User: Which surface of the target does this minibinder cover?

The target is SarZ, an HTH-type transcriptional regulator from Bacillota: MNISMYTYQKQIERIYRKLNHRSTDFLRPYYEKYQISELQYRVLSHIQEHTACTIGACAKALQQDAGNMSATCKKLEKLGYIFRKRSVSDERVVLLYPTESGKACIHTIHDAMYQHYQKQWNHYNDKDKELIVNGLQKLEQFIEMINEKEDPHE

The starting binder has 71 residues: MSDKFLAPYEKKVKHSDNVFGLLFRVFVKLRKLFKKFFKASGDEGEDSKQLLADFDDIAFHLGILAVIADS

Predicted complex (target, then binder):
């Protein structure tokens, strides 16, 4: 079968959109339990991974305006999931940190997410798992070849 | 900006052998390919922007899963 570059791109795009549509619905009860939105979950997760970040840095990382990010951080602080602290080196700079409750919230959500995907992965037998892994490895190699030829100076 | 957001996971999962790490690396590379394709074709539509944002969302979760699987 001869697959053109355009056909290849459209097939991958279609599969990817199907995967994205269904990927995180199962987390909704956890968001409700902890009284957070998906954006607030992303913000809290980012603060845990990049502790001591500013509101501006967090807003830039998540492609949110500073006002929306400030409101999000205020809600997370009110819920007890983050706290603010002035920088030791520059008291004009306010840094964001997760609380122990915030860390526990993120741990619970991430563990639930892992258990969900691990359960789905374990529905495949070893032969099908190997086919998926081998196919993904070949796809990665193919994409790298395309990227190198189109932008060799990278 | 999204490249900076995912960079800590790229470092953490660079050598991961689990399926989530492999998926993460594939999706990050697919994002780069589609971005180059859209740039070359002059595509600045909302569907293309949403596709790139969707790559970031899935890659973020795959990075987290890969780190958990390694621990």
């Amino acid at each position: 079968m001869n697959i053109s570059m355009y056909t290849y791109q459209k097939q991958i795009e279609r599969i990817y959109r199907k995967l994205n549509h269904r990927s995180t619905d199962f987390l909704r009860p956890y968001y409700e339990k902890y009284q957070i939105s998906e954006l607030q979950y992303r913000v809290l997760s980012h603060i845990q991974e990049h502790t001591a970040c500013t509101i501006g840095a967090c807003a830039k990382a998540l492609q949110q305006d500073a006002g929306n990010m400030s409101a999000t951080c205020k809600k997370l602080e009110k819920l007890g999931y983050i706290f603010r602290k002035r920088s030791v080196s520059d008291e004009r700079v306010v840094l964001l940190y997760p609380t122990e409750s915030g860390k526990a919230c993120i741990h619970t959500i991430h563990d639930a997410m892992y258990q969900h995907y691990q359960k789905q992965w374990n529905h495949y037998n070893d032969k099908d798992k190997e086919l998926i892994v081998n196919g993904l490895q070949k796809l990665e190699q193919f994409i790298e070849m395309i990227n190198e030829k189109e932008d060799p100076h990278e | 900006m999204s490249d900076k957001f995912l960079a800590p996971y790229e470092k953490k999962v660079k050598h991961s052998d689990n399926v989530f790490g492999l998926l993460f690396r594939v999706f990050v590379k697919l994002r780069k390919l589609f971005k180059k394709f859209f740039k070359a074709s002059g595509d600045e539509g909302e569907d293309s922007k949403q596709l790139l944002a969707d790559f970031d969302d899935i890659a973020f979760h795959l990075g987290i899963l890969a780190v958990i699987a390694d621990s």

Model: It covers a mostly helical surface. Binder helix 2 lies along a hydrophobic stretch that includes SarZ Trp121, Leu136 and Ile143. Helix 3 runs past SarZ Tyr16 and Arg42 toward Met113 and Tyr114, while helix 1 sits near SarZ His46 and Glu49. All structures and binding effects here are computed, not measured.

User: What does swapping binder Phe27 to Lys do?

Model: Phe27, in helix 2, rests against SarZ Tyr16. Predicted affinity is about the same, so the starting design remains the current lead. Lysine also touches Tyr16, perhaps using its hydrocarbon stem in place of the ring.

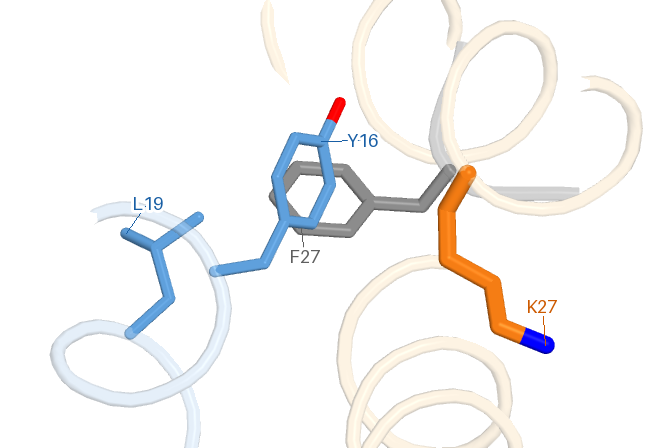
Phe27 to Lys beside SarZ Tyr16 and Leu19, with the old side chain gray, the new one orange and target residues blue. Only one of the repeated predictions is pictured each time, with dashes for its possible hydrogen bonds; the text goes by what most predictions agree on, which may be fewer bonds.

User: And Lys36 to Arg?

Model: This helix 2 lysine forms a salt bridge with SarZ Asp151. The calculation has no real preference, and lysine stays. Arginine lies against Asp151 and hydrogen-bonds to SarZ Asn147, apparently an even trade of polar contacts.

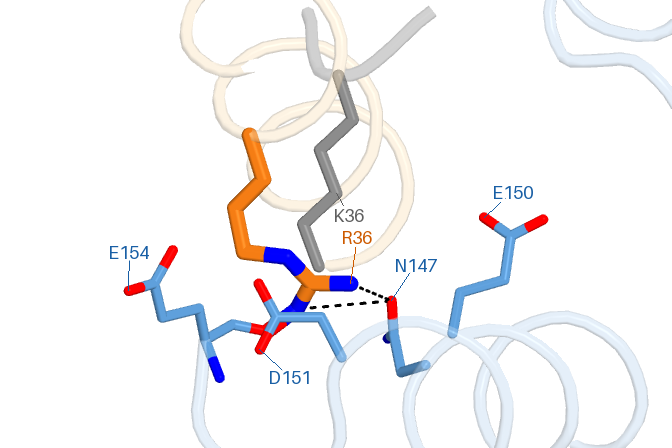
Lys36 to Arg near SarZ Asn147, Glu150, Asp151 and Glu154.

User: What about Phe27 to Leu?

Model: Again the swap replaces the ring that meets SarZ Tyr16. The modelled interface is no better or worse, and the candidate is set aside. Leucine keeps the contact, suggesting that it does not require an aromatic side chain.

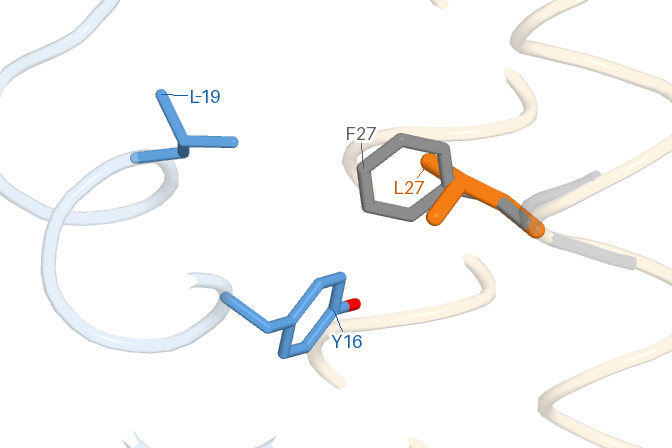
Phe27 to Leu beside SarZ Tyr16 and Leu19.

User: How does a candidate combining Val26 to Lys, Phe27 to Tyr, Phe34 to Trp and Asp47 to Glu fare?

Model: In helix 2, Val26 nestles against SarZ Leu136, Leu139 and Glu140, Phe27 against SarZ Tyr16, and Phe34 against SarZ Gln9, Ile12 and Glu13. In helix 3, the backbone of Asp47 hydrogen-bonds to SarZ Arg17. The combination is disfavored by the calculation and dropped. The binder cannot be placed reliably, so its new contacts are unknown. A charge among leucines or an oversized tryptophan could be responsible, but no swap can be singled out.

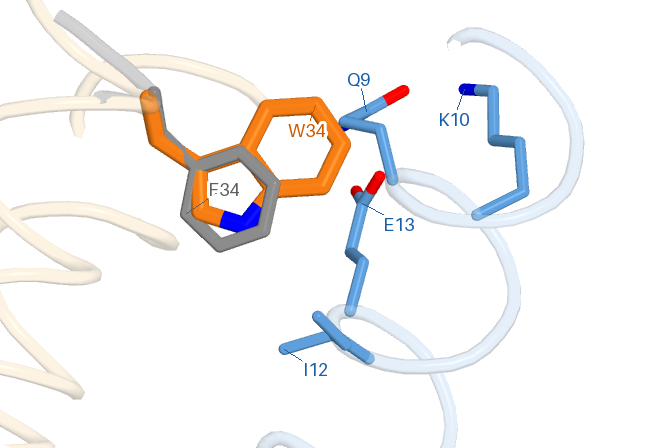
Phe34 to Trp, with the variant laid onto the earlier design's pose, near SarZ Gln9, Ile12 and Glu13.

User: What happens with Asp57 to Asn?

Model: Asp57, in helix 3, makes a salt bridge with SarZ Arg42. Predicted affinity hardly moves, leaving the current lead in place. Asparagine only grazes SarZ Glu38 and Arg42, so the bridge seems to contribute little overall.

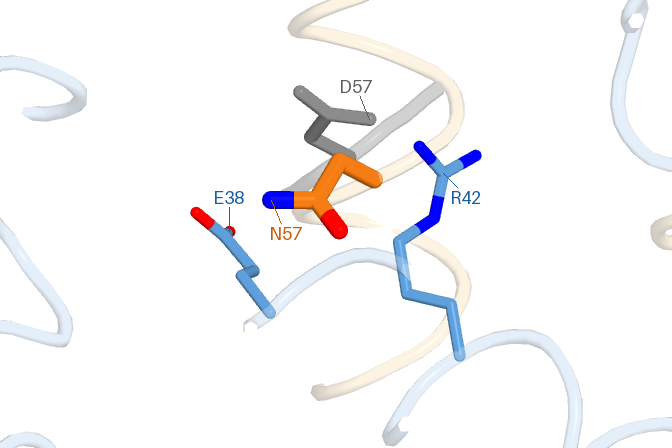
Asp57 to Asn beside SarZ Glu38 and Arg42.

User: And Leu22 to Phe?

Model: Leu22, in helix 2, fits against SarZ Val133, Leu136 and Gln137. The modelled interface deteriorates sharply, and leucine is retained. No dependable binding arrangement emerges for this candidate. The larger, rigid ring probably cannot fit where leucine does, even though both are hydrophobic.

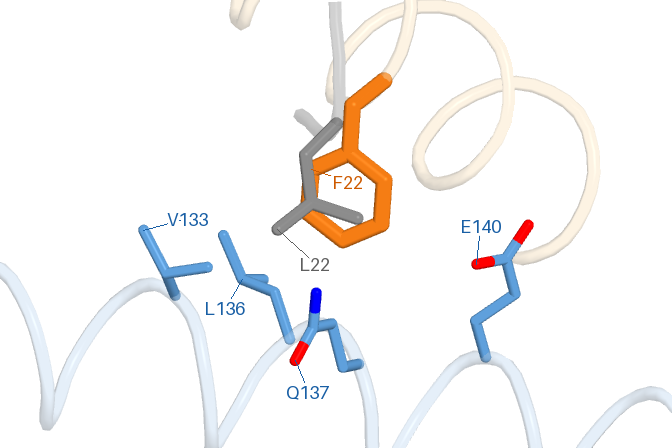
Leu22 to Phe near SarZ Val133, Leu136, Gln137 and Glu140.

User: What does Asp47 to Ser do?

Model: Asp47 uses its backbone to hydrogen-bond with SarZ Arg17. The swap is neutral in the calculation and is not kept. Serine has no consistent partner on the target, which suggests that this bond is dispensable.

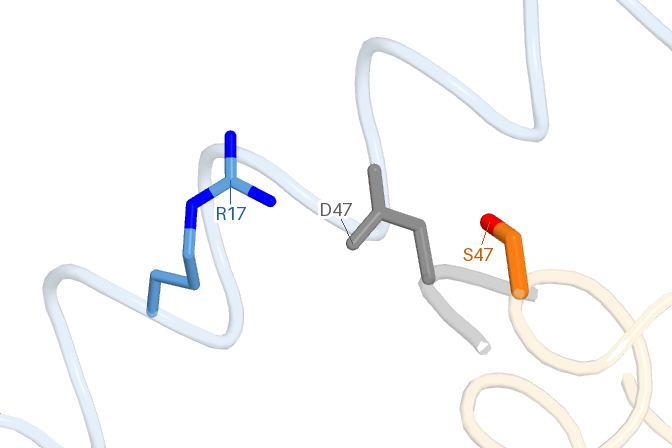
Asp47 to Ser near SarZ Arg17.

User: How about Asp54 to Glu?

Model: Asp54, in helix 3, touches SarZ Tyr16 and hydrogen-bonds to it through the binder backbone. Affinity is expected to stay similar, so aspartate remains. The longer glutamate reaches SarZ Arg17 for a salt bridge, but lost backbone bonds to Tyr16 may offset that gain.

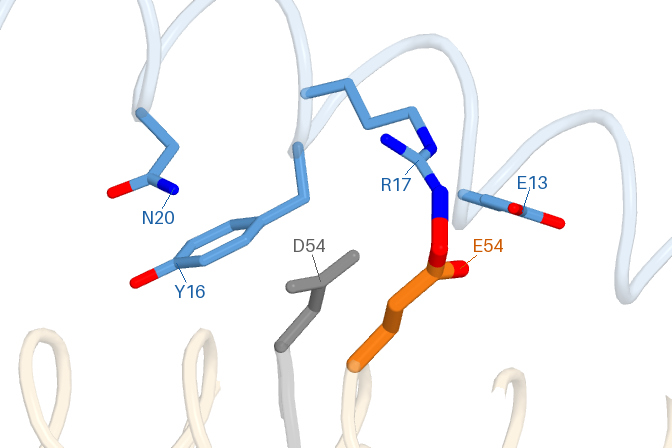
Asp54 to Glu among SarZ Glu13, Tyr16, Arg17 and Asn20.

User: And Phe55 to Met?

Model: Phe55, in helix 3, also leans on SarZ Tyr16 and bonds to it through the binder backbone. Predicted affinity is higher, and this candidate becomes the current lead. Methionine only brushes Tyr16, so the contacts do not explain the gain. A slimmer, flexible side chain may relieve crowding.

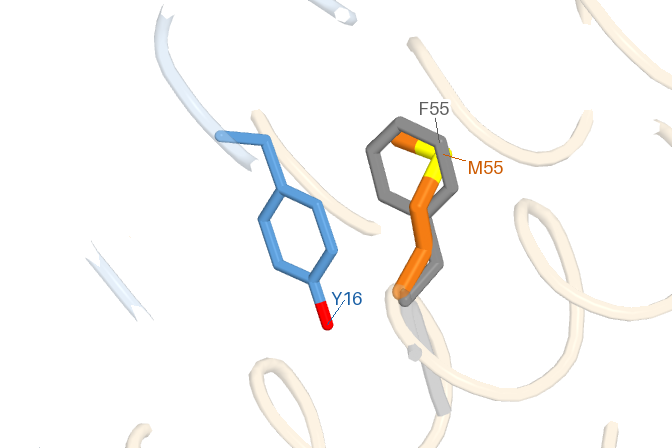
Phe55 to Met beside SarZ Tyr16.

User: What comes of Phe27 to Thr?

Model: With Met55 in the binder, Phe27 no longer touches the target consistently. The modelled interface improves, and Thr27 joins the current lead. Threonine sits against SarZ Tyr16 and hydrogen-bonds to it, so a short polar side chain plausibly suits the tyrosine's hydroxyl. Lysine and leucine made no such bond, though both were paired with binder Phe55.

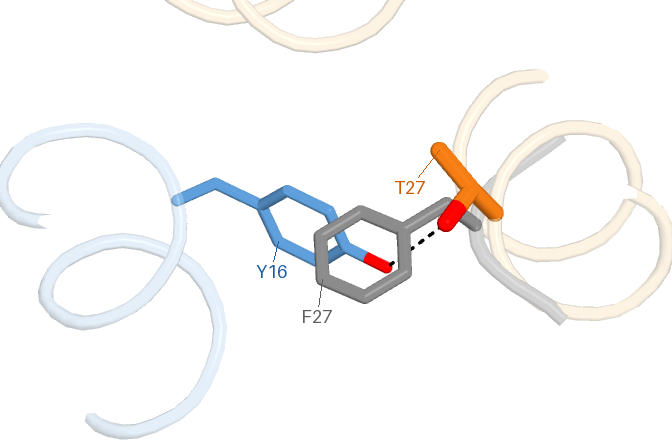
Phe27 to Thr beside SarZ Tyr16.

User: What about Met55 to Val?

Model: In the current lead, Met55 rests on SarZ Tyr16. The calculation rates the two about equally, and methionine stays. Valine holds the same contact, consistent with this position suiting hydrophobic side chains smaller than phenylalanine.

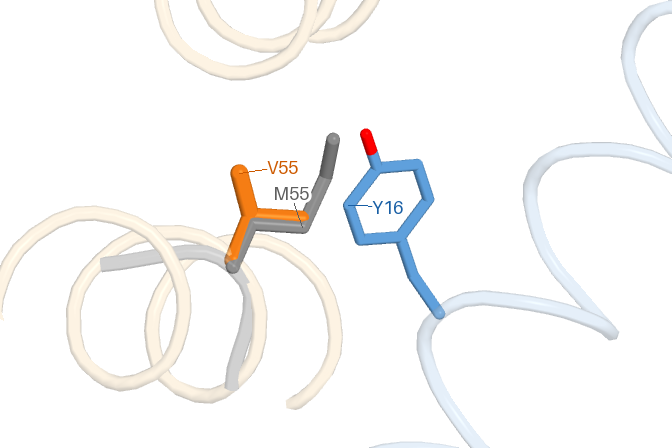
Met55 to Val beside SarZ Tyr16.

User: How does Ile68 to Lys fare?

Model: Ile68, near the end of helix 3, lies against SarZ His110 and Tyr114. The swap is expected to enhance affinity and is carried forward. Lysine preserves both contacts and adds a salt bridge to SarZ Asp111. Its stem probably does isoleucine's job while its charged tip reaches the acid. Binder Ser2 also gains hydrogen bonds to SarZ Ala61, far from the swap.

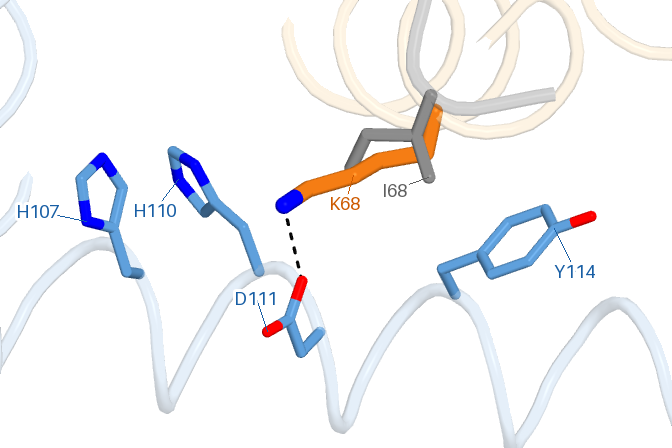
Ile68 to Lys near SarZ His107, His110, Asp111 and Tyr114.

User: And Val19 to Ile?

Model: Val19, early in helix 2, touches SarZ Trp121. There is little change in predicted affinity, so valine is kept. Isoleucine meets the same ring, and its extra carbon seems to add nothing useful.

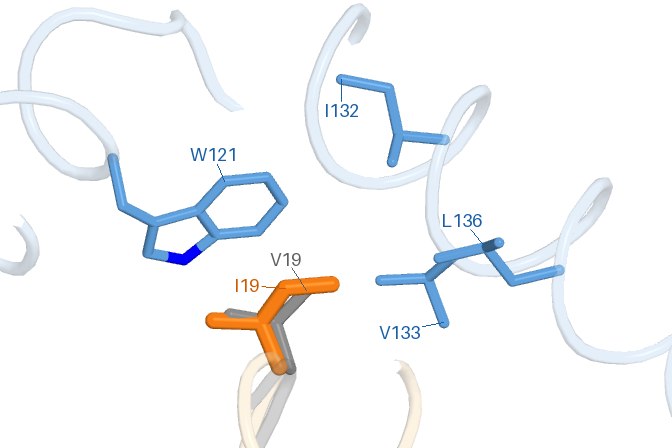
Val19 to Ile near SarZ Trp121, Ile132, Val133 and Leu136.

User: What does Lys29 to Glu do?

Model: Lys29, in helix 2, forms salt bridges with SarZ Glu140 and Glu144. The candidate comes out roughly level in the calculation and is not adopted. Glutamate sits near the like charge of Glu144, but it touches SarZ Ile143 and hydrogen-bonds to SarZ Asn147, which may compensate for the lost bridges.

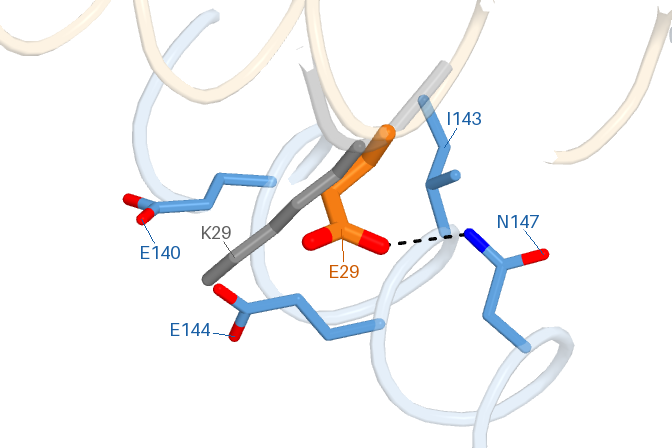
Lys29 to Glu among SarZ Glu140, Ile143, Glu144 and Asn147.

User: What about Asp17 to Lys, Phe37 to Ile, Asp57 to Arg and Ile58 to Val together?

Model: Asp17 lies in a binder loop with no regular target partner, and Phe37, in helix 2, now touches SarZ Met1. In helix 3, Asp57 pairs with SarZ Arg42 but sits near negatively charged SarZ Glu38, while Ile58 contacts SarZ Tyr16, Leu19 and Asn20. This candidate is favored by the calculation and becomes the current lead.

Binder Arg57 bridges to Glu38 and lies against Asn20 and Arg42, despite the latter's like charge. Val58 keeps isoleucine's partners, Ile37 skims SarZ Gln9, and Lys17 still has no lasting contact. The new charge pairing may help, but the gain cannot be assigned to any one swap.

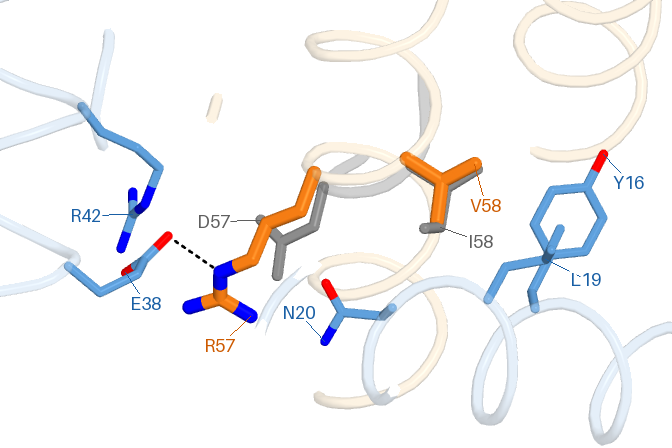
Ile58 to Val and Asp57 to Arg near SarZ Tyr16, Leu19, Asn20, Glu38 and Arg42.

User: And Asp54 to Thr?

Model: Asp54 now touches and hydrogen-bonds to SarZ Asn20. Predicted affinity is essentially unchanged, and the current lead stands. Threonine loses the bond but contacts both SarZ Tyr16 and Asn20, so added packing may balance the loss.

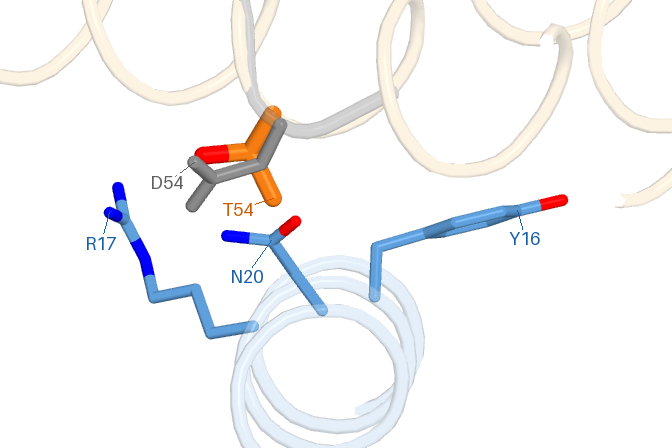
Asp54 to Thr near SarZ Tyr16, Arg17 and Asn20.

User: Which design is best overall?

Model: It carries Phe55 to Met, Phe27 to Thr and Ile68 to Lys, plus the group of Asp17 to Lys, Phe37 to Ile, Asp57 to Arg and Ile58 to Val. The calculation strongly favors it over the start, and its interface is predicted with confidence.

Its sequence is: MSDKFLAPYEKKVKHSKNVFGLLFRVTVKLRKLFKKIFKASGDEGEDSKQLLADMDRVAFHLGILAVKADS

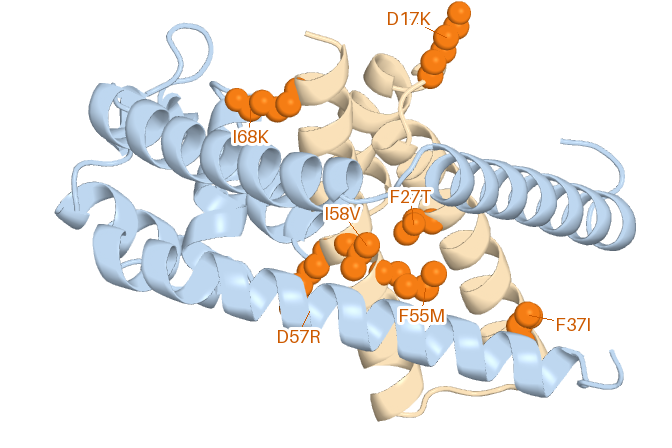
The whole final complex, with SarZ pale blue, the binder pale orange and side chains that differ from the start as orange spheres.

User: What does SarZ want from a binder?

Model: The predictions favor a well-fitted hydrophobic core with polar partners around it. On binder helix 2, Val19, Leu22, Leu23, Val26, Leu30 and Leu33 cover the SarZ surface from Trp121 to Ile146. On helix 3, Ile64 and Leu65 cover the patch around SarZ Met113, and Val58 meets SarZ Tyr16 and Leu19. Most of these roles are inferred from modelled contacts alone.

Beside SarZ Tyr16, the calculation prefers a small hydrogen-bonding threonine at binder position 27 and methionine or valine at 55. At 68 it favors lysine, which can pack while reaching SarZ Asp111. Arginine at 57 is supported only as part of a group, and the single polar swaps at 29, 36, 47, 54 and 57 make little predicted difference, so an added salt bridge is no guarantee of a gain.

The predictions argue against combining Lys26, Tyr27, Trp34 and Glu47 in the binder, and most strongly against replacing Leu22 with a bulky phenylalanine.